Engineer: The target is an intracellular sulfur oxidation DsrE/DsrF family protein from Pseudomonadota.

Target sequence: MTRRALIAAFGLAALALATPLARAQLAPLQDKPFAEHKVVLQLSDNDPKKQGLVLSVASNLMKHYDPDKVAVEIVAFGPGIDLLRPDNANRKLVESLVAQGARVDICLNTVDTIERDTGKRPDYIAAATPVQVGVAQILLLTENGYTLVRP

Starting minibinder: STPRRRQLRKMTEKVQAGAPLLQRIAQKVERKRAQGNLPGAEADARKLEKAFKLYQEAVRDLRDYANQ

Analyst: All structures and effects on binding here are computed, not measured.

Engineer: What does L21->V do in the binder's first helix?

Analyst: It is expected to hurt. Binder L21 rests against P33 and F34 in a target loop, whereas the valine mutant has no reliable bound pose. Valine is also hydrophobic, but it is shorter and less comfortable in a helix, so it may fail to reach those rings. The starting design remains our template, the one each change is made on and compared with.

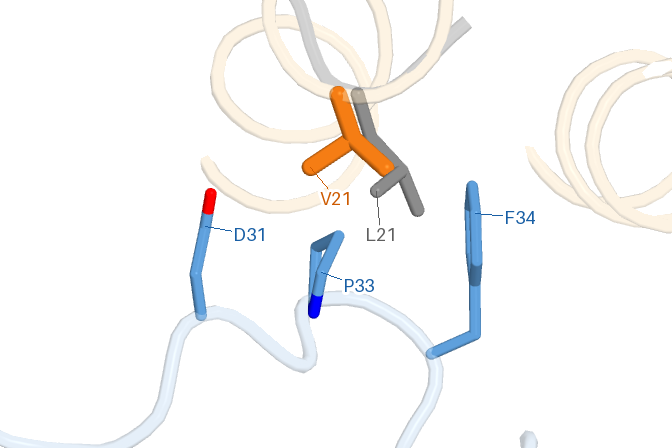
Binder L21->V near target D31, P33 and F34, with the old side chain gray, the new one orange and target residues blue. Only one of the repeated predictions is pictured each time, with dashes for its possible hydrogen bonds; a bond that most other predictions lack is treated as absent in the text.

Engineer: How about R24->M + K50->I, one on each binder helix?

Analyst: That mutant is a far poorer predicted binder. In the template, R24 forms a salt bridge with target D31, and K50 pairs with target D66 and D68. Hydrophobic replacements cannot offer that charge pairing, and the mutant cannot be placed with confidence. Lost attraction is a likely cause, though the share of each change is unknown.

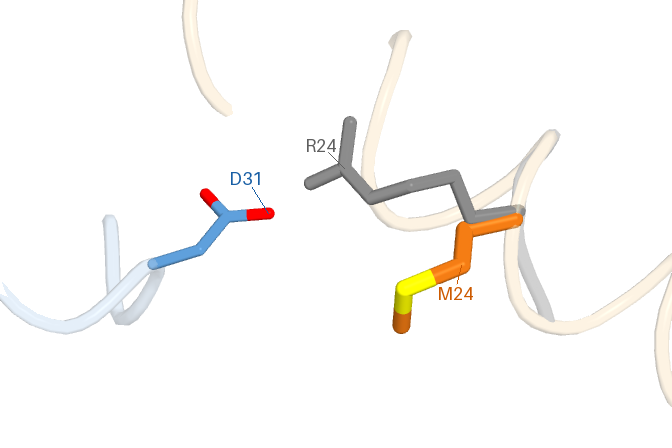
Binder R24->M near target D31, with the mutant laid onto the template's pose.

Engineer: And A17->I + A51->Y?

Analyst: Together they are expected to hurt. Binder A17, on the first helix, only grazes target P33, and A51, on the second, only grazes target F34. Enlarging both leaves no dependable pose. One of the new side chains may be too bulky for its space, but the pair doesn't reveal which.

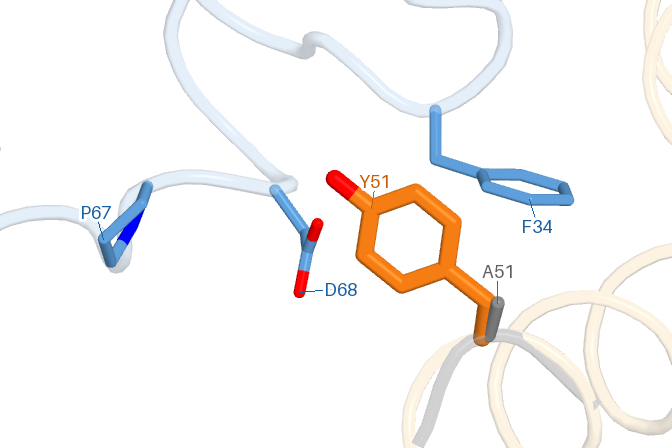
Binder A51->Y near target F34, P67 and D68, with the mutant laid onto the template's pose.

Engineer: What happens with K47->H on the second helix?

Analyst: This is a better predicted binder, and it becomes the template. Binder K47 merely brushes target A99, while histidine makes a hydrogen bond to target D68. Binder K50 loses its salt bridge to that same aspartate, so the compact polar ring seems to be worth the trade.

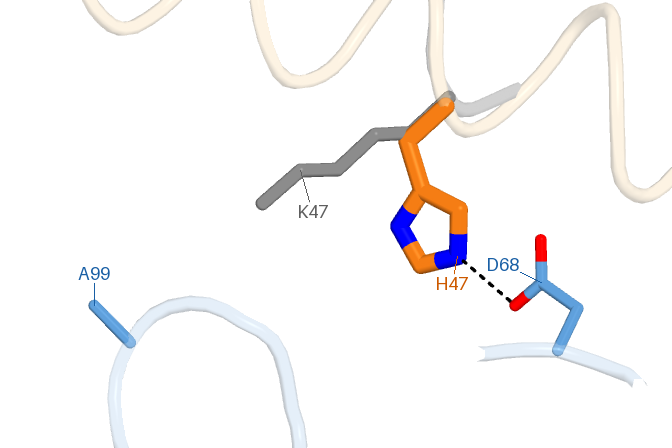
Binder K47->H with target D68 and A99.

Engineer: What about K14->L on the first helix?

Analyst: It is expected to hurt badly. Binder K14 lies against target F34, and with leucine no trustworthy pose emerges. Leucine might seem a natural partner for an aromatic ring, but lysine offers a longer, flexible hydrocarbon stem with a charged tip. Its reach, its charge or both may matter here.

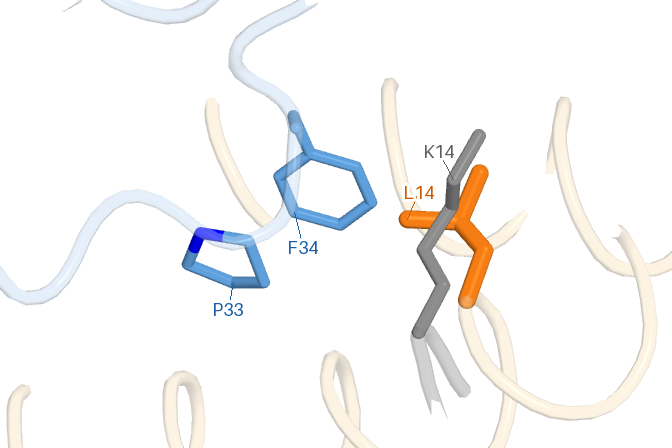
Binder K14->L beside target P33 and F34.

Engineer: How does A17->Q fare?

Analyst: Predicted binding is about the same. Glutamine settles against target P33, which the binder's alanine hardly reaches, but the fuller contact brings no evident benefit. The template keeps A17.

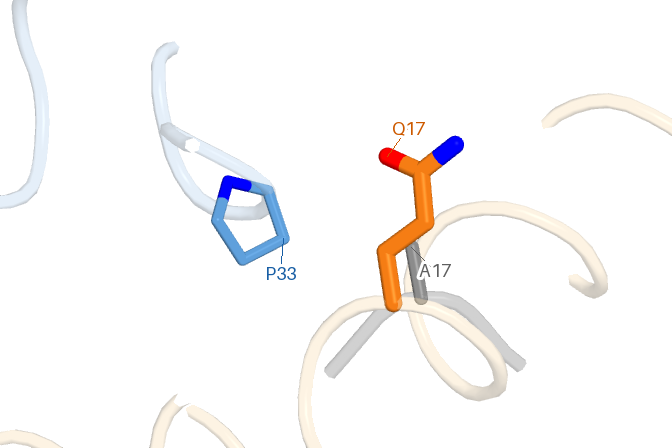
Binder A17->Q beside target P33.

Engineer: Suppose the binder takes K14->E + H47->L.

Analyst: Then it is a much poorer predicted binder. The template has K14 against target F34 and H47 hydrogen-bonded to target D68, while the mutant's placement is uncertain. Leucine's side chain cannot make that bond, and glutamate brings negative charge toward an acidic site. Either could contribute.

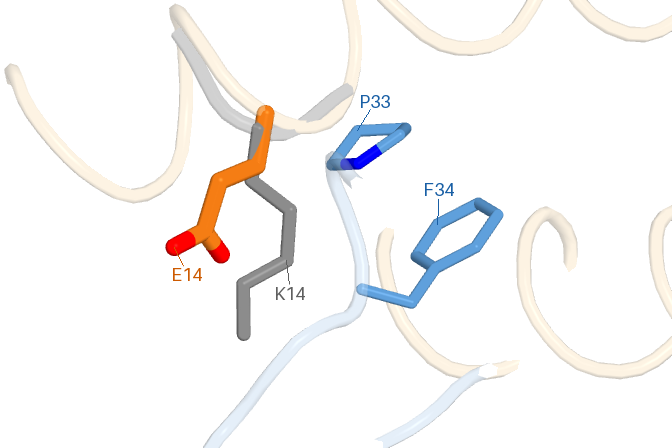
Binder K14->E near target P33 and F34, with the mutant laid onto the template's pose.

Engineer: What does A51->I do by itself?

Analyst: It is expected to help greatly. Where the binder's alanine scarcely meets target F34, isoleucine fits against both F34 and D68. Binder K50 also regains its packing and salt bridge with target D68, while binder L54 loses contact with that residue. A medium-sized hydrophobic side chain probably fills a gap between the target's loops, one that the earlier tyrosine may have overfilled. I51 joins H47 in the template.

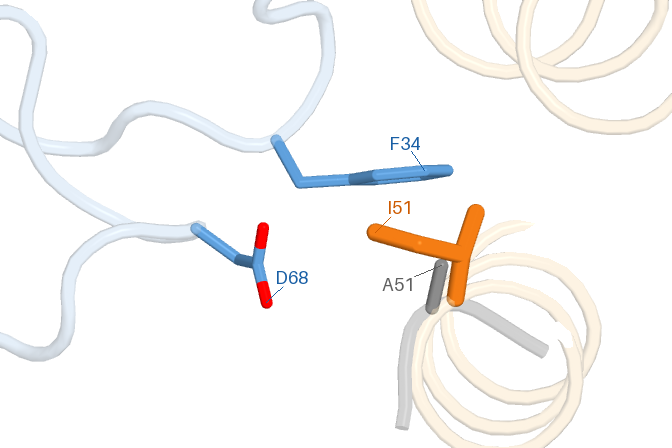
Binder A51->I with target F34 and D68.

Engineer: And A58->Y, farther along that helix?

Analyst: It makes no appreciable difference to predicted binding. Tyrosine leans on target F34, which binder A58 only skims. Several binder side chains already surround that ring, so more coverage may add little. A58 stays.

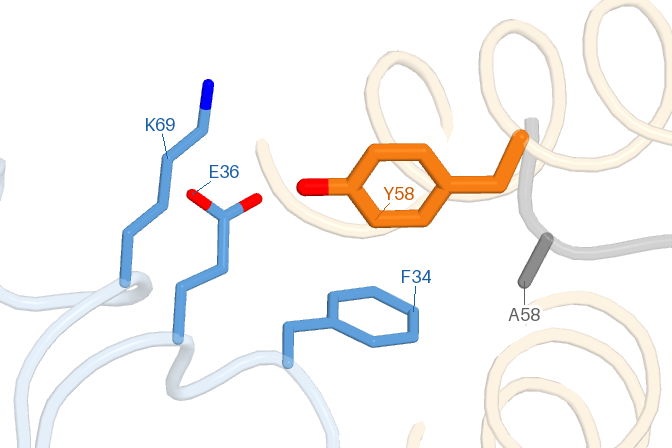
Binder A58->Y near target F34, E36 and K69.

Engineer: What is the effect of L21->E + Y55->F?

Analyst: The pair is expected to hurt severely. In this template, L21 touches target D31 and P33. Glutamate keeps the proline contact but puts its negative charge close to that of D31. On the binder's second helix, phenylalanine meets target F34 as Y55 does. Charge repulsion is the more obvious suspect, although losing the tyrosine hydroxyl is not tested separately.

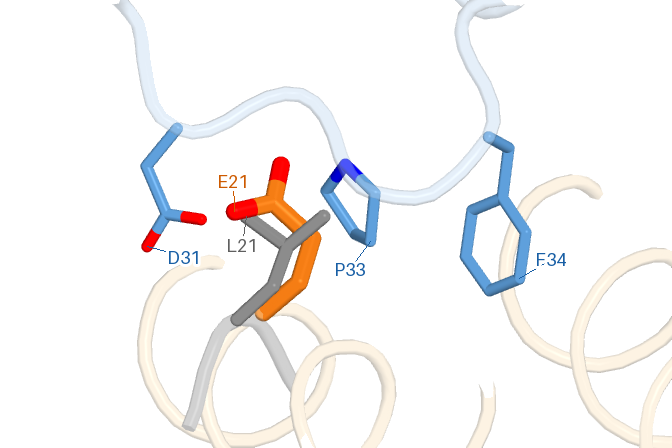
Binder L21->E near target D31, P33 and F34.

Engineer: How about K50->H + I51->M?

Analyst: The mutant is roughly level with the template in predicted binding. Histidine gives up the salt bridges to target D66 and D68, but hydrogen-bonds to D66 and still lies against D68. Methionine keeps isoleucine's contacts with target F34 and D68, and binder L54 picks up target K69. Together the replacements seem to do much the same jobs, and neither is carried forward.

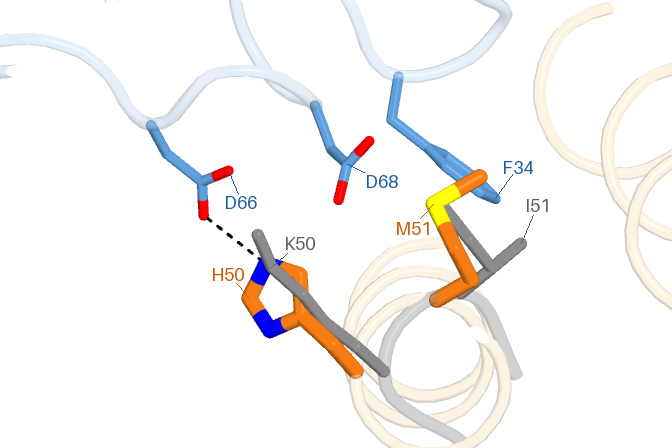
Binder K50->H + I51->M with target F34, D66 and D68.

Engineer: What about K14->E + R24->Y?

Analyst: A far poorer predicted binder results. Glutamate at binder position 14 still touches target F34, but tyrosine at 24 finds no lasting partner, and the salt bridge to target D31 is gone. Both changes make the binder less positive, which plausibly suits these acidic loops badly.

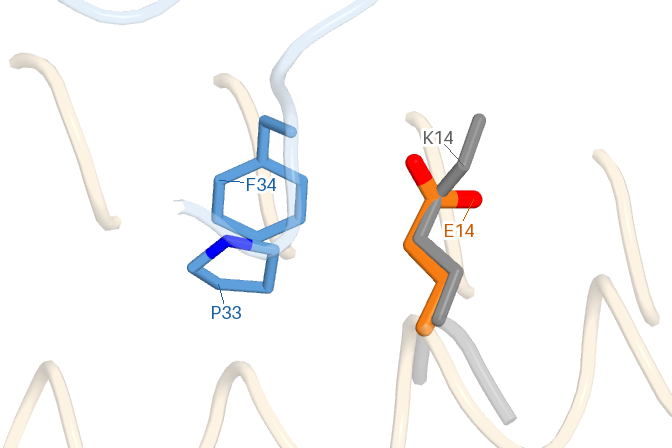
Binder K14->E beside target P33 and F34.

Engineer: And L21->Y + A43->K?

Analyst: They are expected to be about neutral, so the template stands. Tyrosine preserves leucine's contacts with target D31 and P33 and also reaches F34. Binder position 43, on the second helix, has no stable target contact either way. Alongside the valine and glutamate mutants, this suggests that position 21 accepts uncharged side chains of leucine's size or larger.

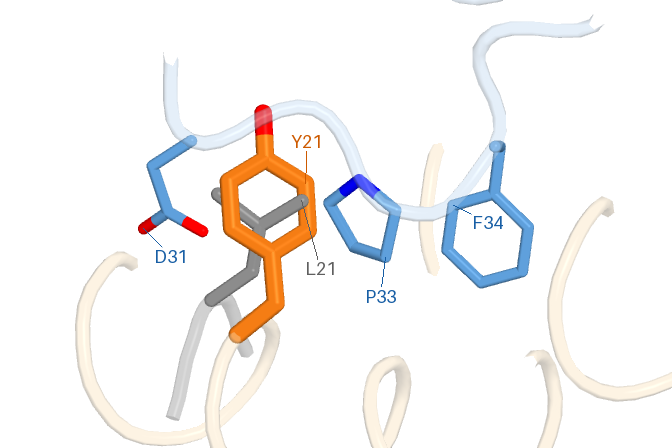
Binder L21->Y with target D31, P33 and F34.

Engineer: What does I51->R do?

Analyst: It is expected to hurt a great deal. Arginine forms a salt bridge with target D68, and binder L54 gains contact there too. However, position 51 no longer touches target F34, and binder H47 loses its hydrogen bond to D68. The new charge pair apparently cannot make up for lost hydrophobic packing and a displaced neighbor.

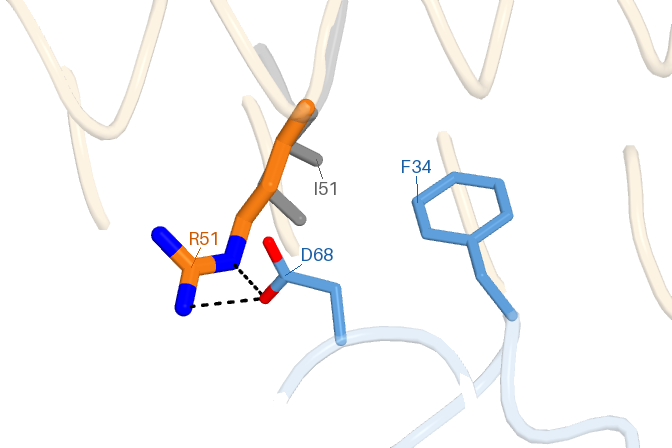
Binder I51->R with target F34 and D68.

Engineer: How does K14->E fare alone?

Analyst: It gives a poorer predicted binder. Lysine and glutamate both lie against target F34, so that contact doesn't explain the difference. Reversing the charge near an acidic surface may be responsible, which fits leucine also faring badly here. The loss is smaller than with K14->E + R24->Y on the same template, suggesting that replacing binder R24 has its own cost.

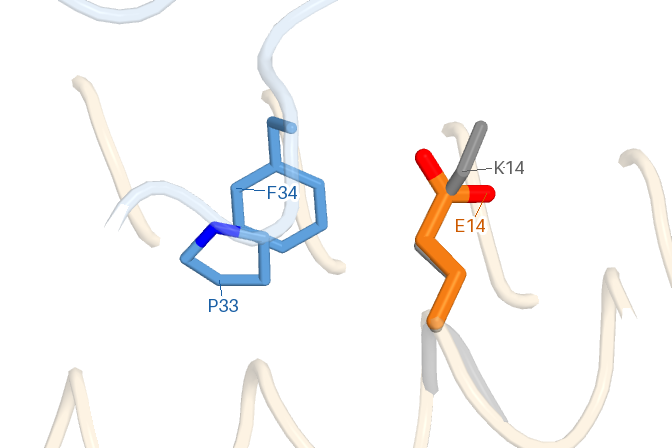
Binder K14->E near target P33 and F34, with the template laid onto the mutant's pose.

Engineer: What happens with L54->K on the second helix?

Analyst: That change is expected to hurt sharply. Binder L54 sits against target F34. Lysine keeps that contact, reaches target D68 and K69, and forms salt bridges with D66 and D68. Meanwhile binder K50 loses its bridge to D66 and its packing against D68. The binder's lysines may be competing for the same aspartates, and burying a charge beside F34 may be costly as well.

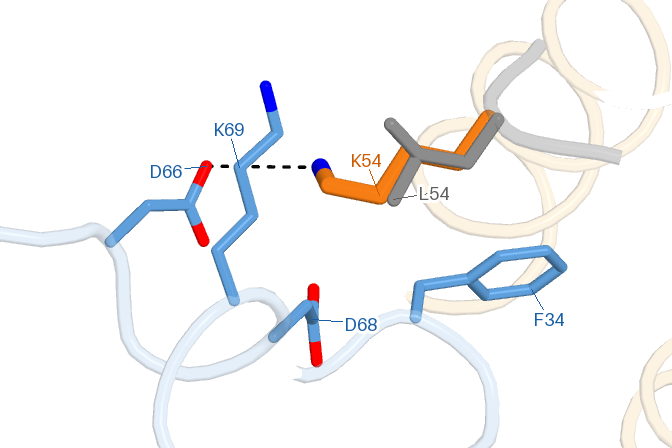
Binder L54->K with target F34, D66, D68 and K69.

Engineer: And G18->W on the first helix?

Analyst: It makes a much poorer predicted binder. Binder G18 lies just within reach of target P33 and F34, and the tryptophan mutant has no convincing pose. Glycine probably leaves room for the loop to approach the helix, and a large indole ring would occupy that room.

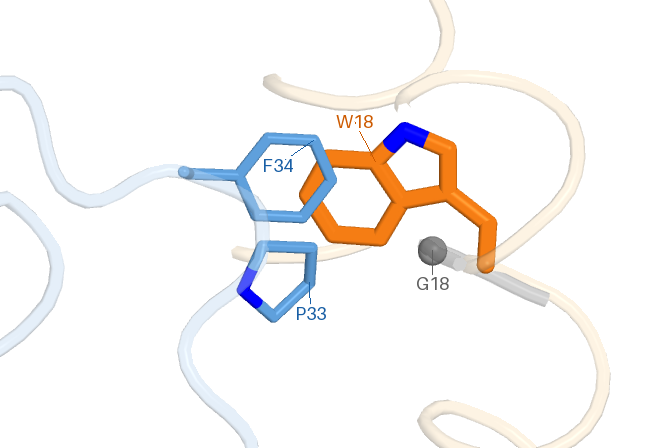
Binder G18->W near target P33 and F34, with the mutant laid onto the template's pose.

Engineer: What about R5->E + K28->A, both on the first helix?

Analyst: The pair is expected to help, and both changes enter the template. Neither binder position has a persistent target contact before or after, so the contacts don't explain the gain, and neither change can be credited alone. It does show that making the binder less positive is not always penalized.

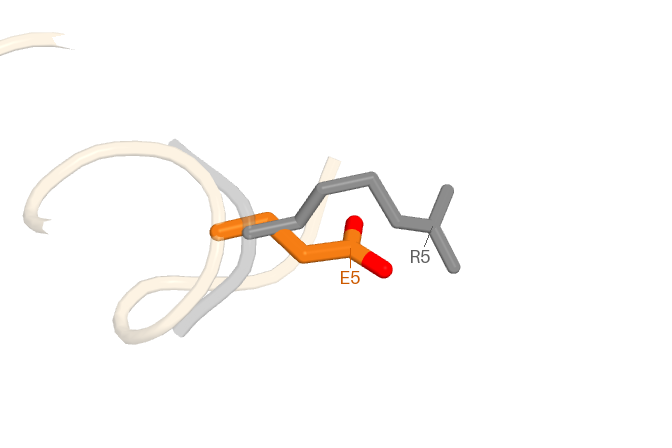
Binder R5->E, with no target residue close enough to be drawn.

Engineer: Which design is best overall?

Analyst: The one carrying R5->E + K28->A + K47->H + A51->I. It is a far better predicted binder than the start, and its interface is modelled with confidence.

Final sequence: STPRERQLRKMTEKVQAGAPLLQRIAQAVERKRAQGNLPGAEADARHLEKIFKLYQEAVRDLRDYANQ

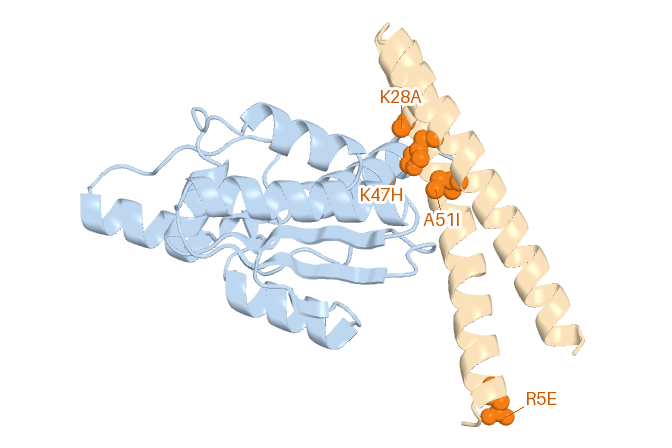
The whole final complex, with the target pale blue, the binder pale orange and side chains that differ from the start as orange spheres.

Engineer: So what does this target want from a binder?

Analyst: The predictions favor close packing around target P33 and F34, flanked by partners for the loop aspartates. Binder K14, I51, L54 and Y55 surround F34, while A17 and L21 cover P33. Position 51 does best with a medium-sized hydrophobic side chain, 54 with leucine rather than lysine, and 21 with leucine or possibly tyrosine. At 14, lysine is preferred to leucine or glutamate.

On the polar side, the models favor binder R24 opposite target D31, binder K50 opposite target D66 and D68, and binder H47 hydrogen-bonded to D68. Histidine at 50 is tolerated together with methionine at 51.

They argue against a bulky ring at binder position 18, a shorter side chain at 21, negative charge at 14 and probably 21, and making both 24 and 50 hydrophobic. They also disfavor positive charge at 51 or 54, even when it creates a salt bridge. An added contact is not enough to improve predicted binding, and it has to be weighed against the contacts it displaces.